Client: How does a binder grip a site where greasy and charged side chains sit together? The target is a MarR family winged helix-turn-helix transcriptional regulator from Akkermansia muciniphila: MSKESVNIHVNNYCQLRDKQYAVYTEYARKHGLTTKELFILDIIYFAQDGCTQAGICERLSATKQTVSAAIKKFWKLGYLSFEESKTDRRIRLIRFTAAGKEYVERIIPLPRRRKTTPWRN

My starting nanobody, numbered sequentially along its chain, is: QVQLVETGGGLVQAGGSLRLSCVASGGVLSILRVGWFRQAPGKERDFVAGISLLTGLTYYQDSVKGRFTISRDNAKNTVYLQMNSLKPEDTAVYYCKAYLLRPSPYDDDYDVWGRGTLVTVSS

Co-folded model of the target and the binder:
Amino acid sequence: MSKESVNIHVNNYCQLRDKQYAVYTEYARKHGLTTKELFILDIIYFAQDGCTQAGICERLSATKQTVSAAIKKFWKLGYLSFEESKTDRRIRLIRFTAAGKEYVERIIPLPRRRKTTPWRN
Amino acid sequence: QVQLVETGGGLVQAGGSLRLSCVASGGVLSILRVGWFRQAPGKERDFVAGISLLTGLTYYQDSVKGRFTISRDNAKNTVYLQMNSLKPEDTAVYYCKAYLLRPSPYDDDYDVWGRGTLVTVSS
């Protein structure tokens, strides 16, 4: 594969990413969020084994200060709680409260398990 | 607007592997998330795996964790489900679902389903 062919593919990919990022930024704005706040909510909600601040910083390449500010904001709103990891008690996991789940589900809907069919034959 | 097409289903022996593809077309920039679901005969449609297009984060039903891997190729507008160590219990029609950006928090009609692809795992 030639250098020119590779450069064309890379440029097309970057343009697609820029357009998609702009769409996400406008979406975040409509919900009163920064783009990073939207992404932080997404990570907290979908992290199956719990979510740490360090993990959020790494995934988003964001500073501790930026991530900490967003977490504090959502915690003050009553949306987040913290618990110790079962495997390492020095690690604190971030989770949504019931109120936080309700809030984020209006913004970032989950793939749901189908609700159990009511008992009826 | 958005359309999804699943491919890659078929017959495979227990312990084998398959890769499913979900190809999206239309207004694909509005997709927030893609999920895979499956429906076994006589059963309800159940969640299998999902991927956020915001962050790339993946999540799985416990019964498939470690055996199935969801991934994406944004340049091809395709999401994959790699299924390894298949069991007869994995036999189902597999559907992909796209979750779209909602212009209003009260708008529920923005999710799109594919037509499904049959996976049969023989013992």

Consultant: It has to cover nonpolar surface without stranding polar groups. The target's helices present Tyr24, Tyr27, Leu38, Phe39, Ile43 and Phe46 alongside charged Asp42 and Arg59, and a loop adds Pro109, Leu110 and Pro111. Every structure here is modeled, and every verdict on binding is a prediction from that model, not a measurement. Each variant is compared with the reference, the best design so far.

Client: What happens with Leu53Phe in CDR2 and Leu101Glu in CDR3?

Consultant: The variant is predicted to bind about as well as the start, which remains the reference. Phe53 gives up a backbone hydrogen bond to target Tyr24 and only grazes that residue and Gln20. Glu101 lies against target Tyr27 as leucine does, and binder Leu32 gains contact with both tyrosines. Gains and losses may cancel.

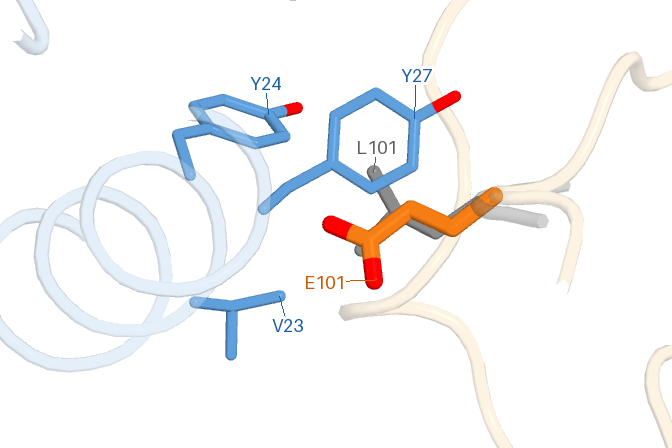
Leu101Glu beside Val23, Tyr24 and Tyr27, with the old side chain gray, the new one orange and target residues blue. Dashes in these pictures mark polar contacts in a single prediction; the description keeps to bonds found in a majority of the models.

Client: And Leu53Ile with Thr55Lys, both in CDR2?

Consultant: This is a far poorer predicted binder, with no reliable pose. In the reference, Thr55 nestles against target Phe39 and Ile43 and hydrogen-bonds to Asp42. A long, positive lysine may fit badly there, so near target Arg59, though Ile53 could share the blame.

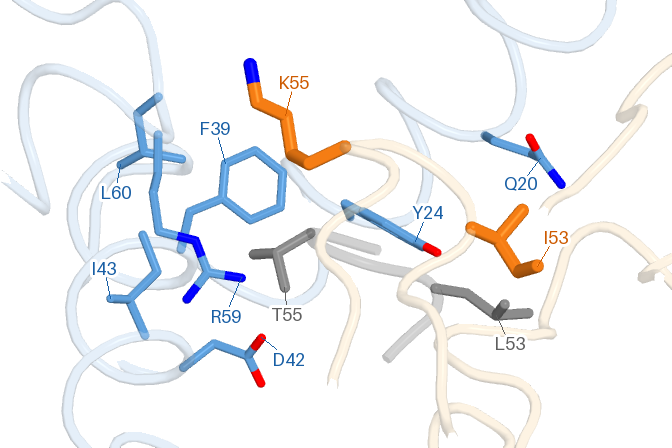
Thr55Lys and Leu53Ile with target Tyr24, Phe39, Asp42 and Arg59.

Client: What about Leu53Phe with Asp111Ser in CDR3?

Consultant: That pair is predicted to bind better and becomes the reference. Phe53 again trades its backbone bond for a glancing touch, and binder residue 111 has no steady contact in either form. The gains lie elsewhere: binder Leu32 meets target Tyr24, Arg72 hydrogen-bonds to target Gln20, and Arg102 to the backbone of target Glu105. The effect may be indirect, and neither replacement can take sole credit.

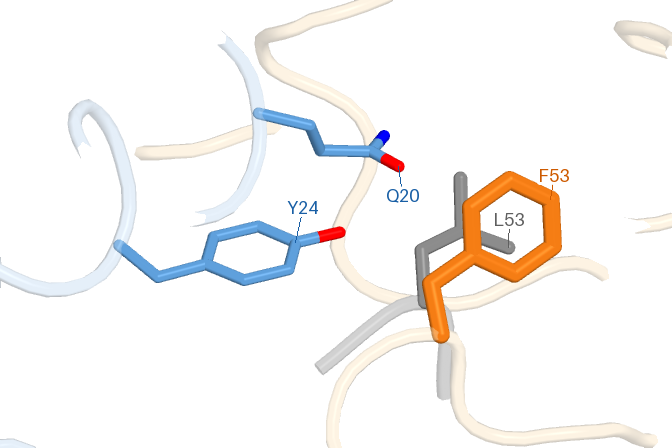
Leu53Phe near target Gln20 and Tyr24.

Client: Suppose we make Phe53Leu and Leu54Val in CDR2?

Consultant: The variant is predicted to bind much worse, and no dependable pose emerges. The reference's Leu54 sits among target Tyr24, Leu38, Phe39 and Asp42. Since the start accommodates Leu53, suspicion falls on valine, which is probably too short to fill that pocket.

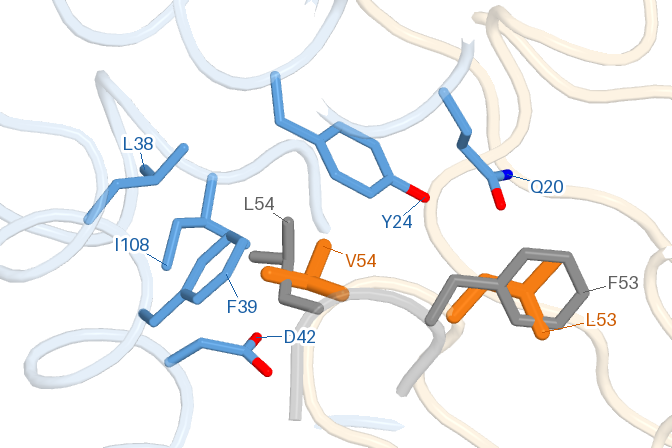
Leu54Val and Phe53Leu with target Tyr24, Leu38, Phe39 and Asp42.

Client: How does Ser52Gly in CDR2 fare with Tyr99Val in CDR3?

Consultant: It makes a much poorer predicted binder. Glycine lacks the hydroxyl that bonds Ser52 to target Asp42, and binder Thr55 stops packing against that aspartate. Val99 keeps tyrosine's contact with target Pro111 and adds Pro109. Depriving a carboxylate of its partner is a plausible cost, but losing the aromatic ring may matter too.

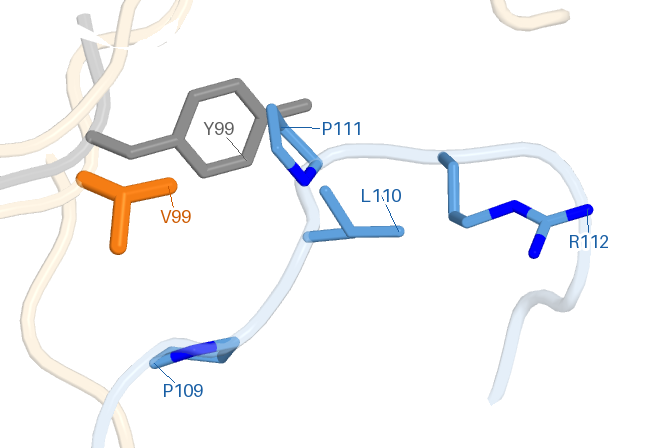
Tyr99Val beside target Pro109, Leu110 and Pro111.

Client: Then Leu57Lys in CDR2 with Tyr99Leu?

Consultant: This variant is predicted to bind far worse. Leu57 rests on target Phe46 and Arg59; lysine keeps the Phe46 contact but brings positive charge close to the arginine. Leu99 still meets target Pro111 and adds Trp119. Repulsion is a likely cause, although this pair also removes the ring at 99.

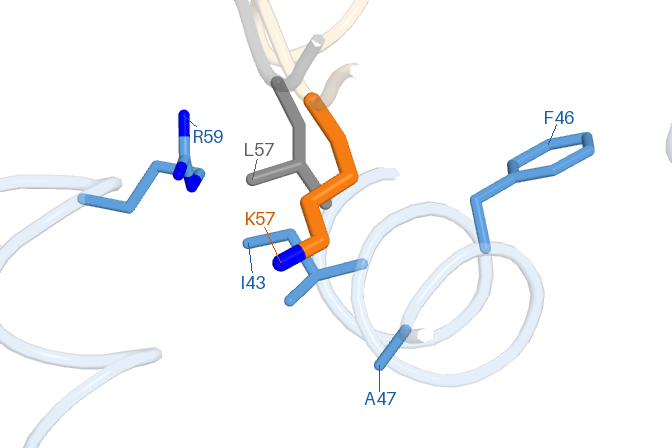
Leu57Lys among target Ile43, Phe46, Ala47 and Arg59.

Client: What of Leu29Val in CDR1 with Tyr99Trp?

Consultant: Predicted binding is essentially unchanged, so the reference stands. The shorter Val29 keeps target Gln20 and Val23 but loses Lys19. Trp99 spreads beyond Pro111 to Pro109 and Leu110, hydrogen-bonding to the latter's backbone. A large ring seems acceptable on this loop, and any benefit may be offset at 29.

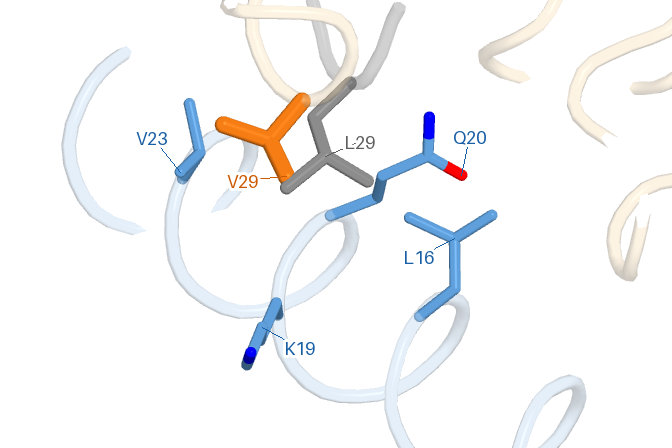
Leu29Val beside target Lys19, Gln20 and Val23.

Client: And Leu54Ala with Leu101Tyr?

Consultant: The result is a far poorer predicted binder. Ala54 still touches target Tyr24 and Phe39 but no longer reaches Leu38 or Asp42. Tyr101 stays on target Tyr27, while binder Arg102 loses its bond to Glu105. An underfilled pocket would fit the valine result, though neither replacement is isolated.

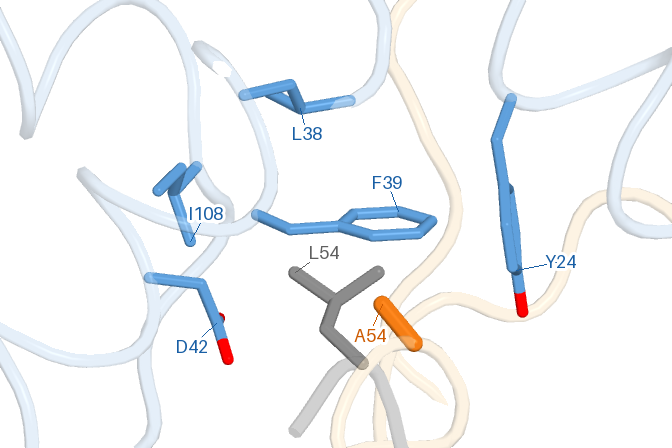
Leu54Ala with target Tyr24, Leu38, Phe39 and Asp42.

Client: What does Phe53Asn do alone?

Consultant: It is predicted to bind about the same, and is not kept. Where phenylalanine brushes target Gln20 and Tyr24, asparagine brushes only Tyr24. A few neighboring contacts come and go. Such different side chains faring alike suggests that 53 contributes little directly.

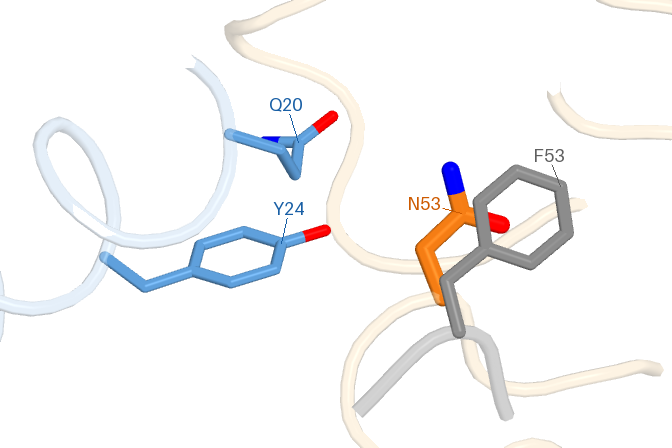
Phe53Asn near target Gln20 and Tyr24.

Client: And Leu54Phe alone?

Consultant: That variant is predicted to bind worse. Phenylalanine meets the same target residues as leucine, Tyr24, Leu38, Phe39 and Asp42, so the contacts don't explain the drop. A rigid, flat ring may simply suit the pocket's shape less well.

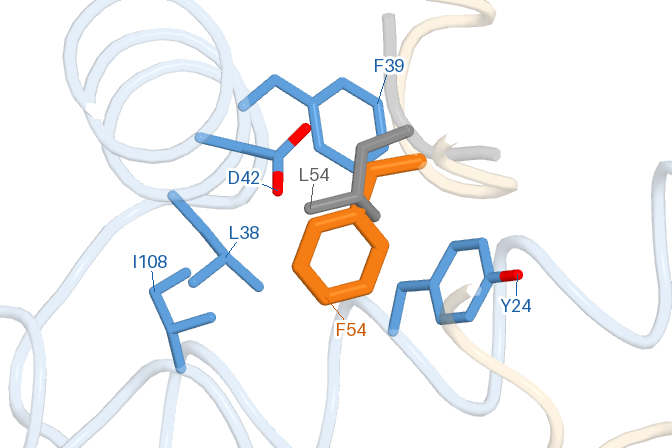
Leu54Phe among target Tyr24, Leu38, Phe39 and Asp42.

Client: How about Leu101Arg?

Consultant: It gives a poorer predicted binder. Arginine keeps target Tyr27 and adds Val23, but its charge approaches target Lys30. Binder Arg102 also loses its bond to Glu105. Repulsion plausibly outweighs the contacts gained, which agrees with negative glutamate being tolerated here in the Phe53 pairing.

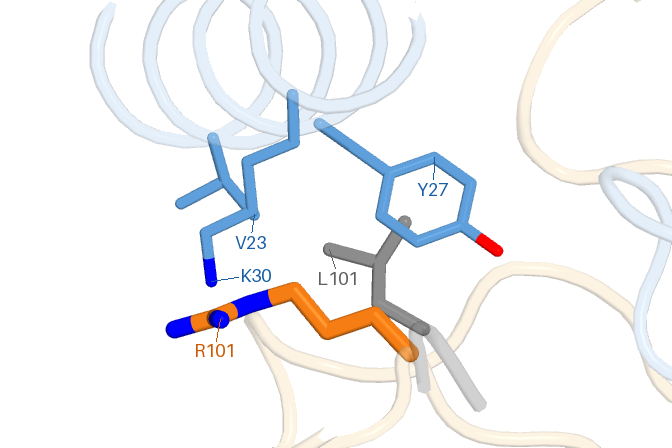
Leu101Arg beside target Val23, Tyr27 and Lys30.

Client: What comes of Leu54Met with Leu101Met?

Consultant: This variant is a better predicted binder, and both replacements pass into the reference. Met54 keeps all of leucine's pocket contacts, while Met101 extends from target Tyr27 to Val23 and Tyr24. At target Gln20, a bond from binder Leu29's backbone replaces the one from Arg72. Flexible, uncharged methionine may mold itself to both surfaces, but the two contributions can't be separated.

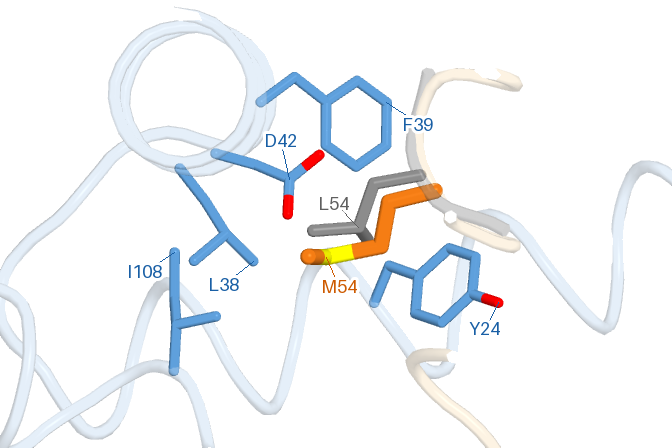
Leu54Met among target Tyr24, Leu38, Phe39 and Asp42.

Client: And Met54Tyr with Leu100Arg in CDR3?

Consultant: The pair is predicted to bind much worse. Tyr54 touches the same pocket residues, but the pose shifts, and binder Leu29 and Thr55 lose backbone bonds to target Gln20 and Arg59. Arg100 loses leucine's faint touch on target Pro109. Given the phenylalanine result, a ring crowding the pocket is the likelier cause.

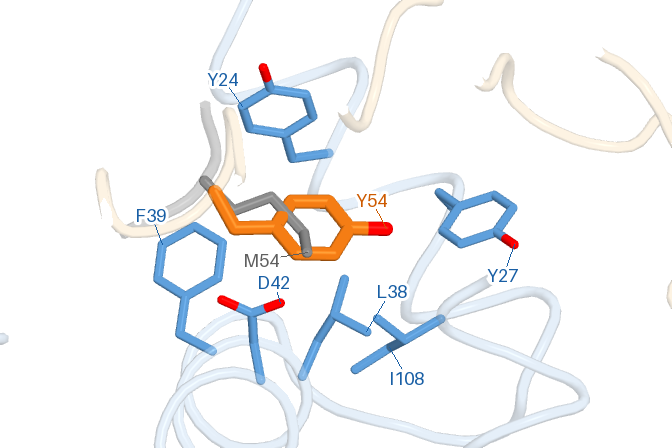
Met54Tyr with target Tyr24, Leu38, Phe39 and Asp42.

Client: What about Leu100Tyr and Asp108Arg, both in CDR3?

Consultant: The variant is neither a better nor a poorer predicted binder, so the reference holds. Tyr100 drops the slight contact with target Pro109, and binder residue 108 has no steady partner with either charge. Framework Phe37 and Phe47 gain target Pro111, while Leu29 loses some contacts. Both replaced positions appear peripheral.

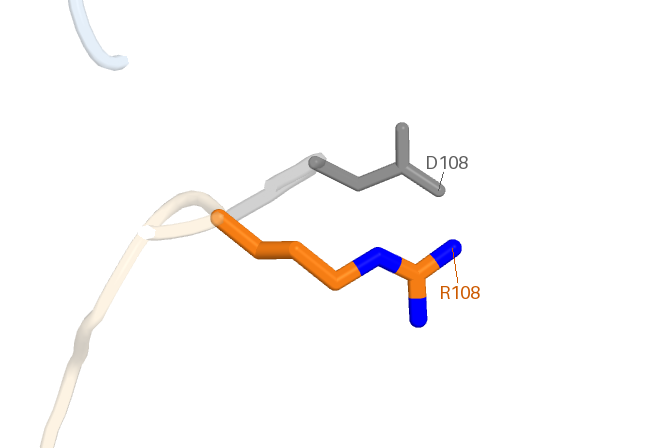
Asp108Arg, with the old binder laid onto the new pose and no target residue close enough to draw.

Client: How do Thr55Met and Gly56Gln in CDR2 fare?

Consultant: Together they are predicted to bind worse. Met55 adds packing on target Arg59 and Leu60 but cannot replace threonine's hydrogen bond to Asp42. Gln56 loses glycine's backbone bond to Arg59, and binder Ile31 and Leu32 let go of target Tyr24. Extra greasy contact apparently fails to repay those losses, whichever replacement is responsible.

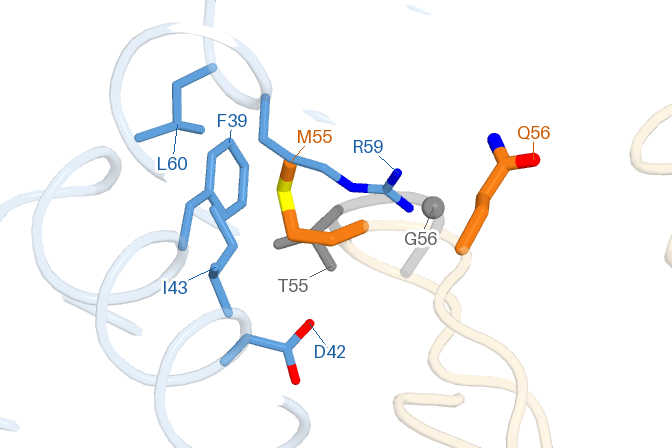
Thr55Met and Gly56Gln with target Phe39, Asp42, Arg59 and Leu60.

Client: And Leu57Ile?

Consultant: It is predicted to bind better and becomes the reference. Isoleucine keeps leucine's contacts with target Ile43, Phe46 and Arg59 and adds Ala47. Branching nearer the backbone probably fits this patch more closely, without bringing charge near the arginine.

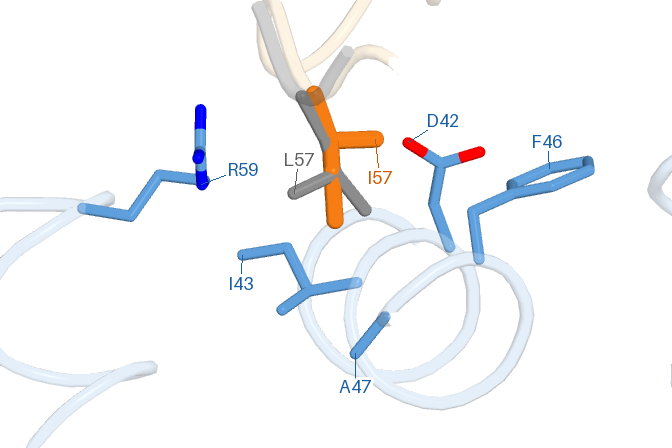
Leu57Ile among target Ile43, Phe46, Ala47 and Arg59.

Client: Which design comes out best overall?

Consultant: The one carrying Leu53Phe, Leu54Met, Leu57Ile, Leu101Met and Asp111Ser. It is a far better predicted binder than the start, with a confidently modeled interface: QVQLVETGGGLVQAGGSLRLSCVASGGVLSILRVGWFRQAPGKERDFVAGISFMTGITYYQDSVKGRFTISRDNAKNTVYLQMNSLKPEDTAVYYCKAYLMRPSPYDDDYSVWGRGTLVTVSS

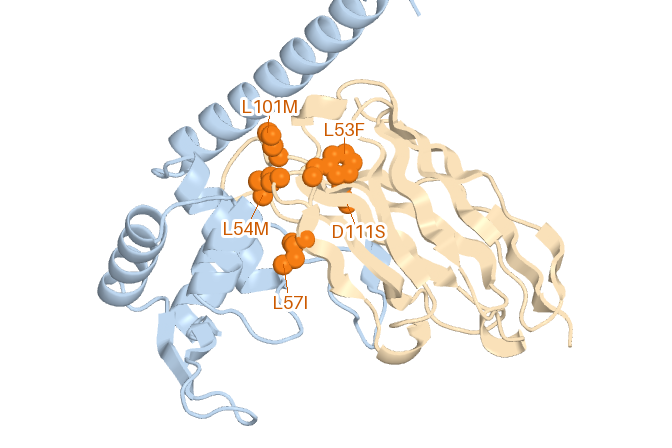
The whole final complex, target pale blue and binder pale orange, with side chains that differ from the start as orange spheres.

Client: So what does this target want from a binder?

Consultant: The predictions favor a closely fitted CDR2. Binder position 54 suits a flexible, medium-sized nonpolar side chain, methionine or leucine, in the pocket of target Tyr24, Leu38 and Phe39. They favor keeping the hydroxyls of Ser52 and Thr55 for target Asp42, with glycine at 56 and isoleucine at 57 beside target Phe46.

In CDR3, they favor methionine at 101 across target Val23, Tyr24 and Tyr27, and an aromatic at 99 on the Pro109 to Pro111 loop, though that evidence comes from paired replacements. Binder Leu32, Arg33, Tyr59 and Lys65 also make modeled contacts, but are never varied. Positions 53, 100 and 108 look more forgiving.

They disfavor short side chains or rings at 54, removing Asp42's hydrogen-bond partners, and positive charge near target Arg59 or Lys30.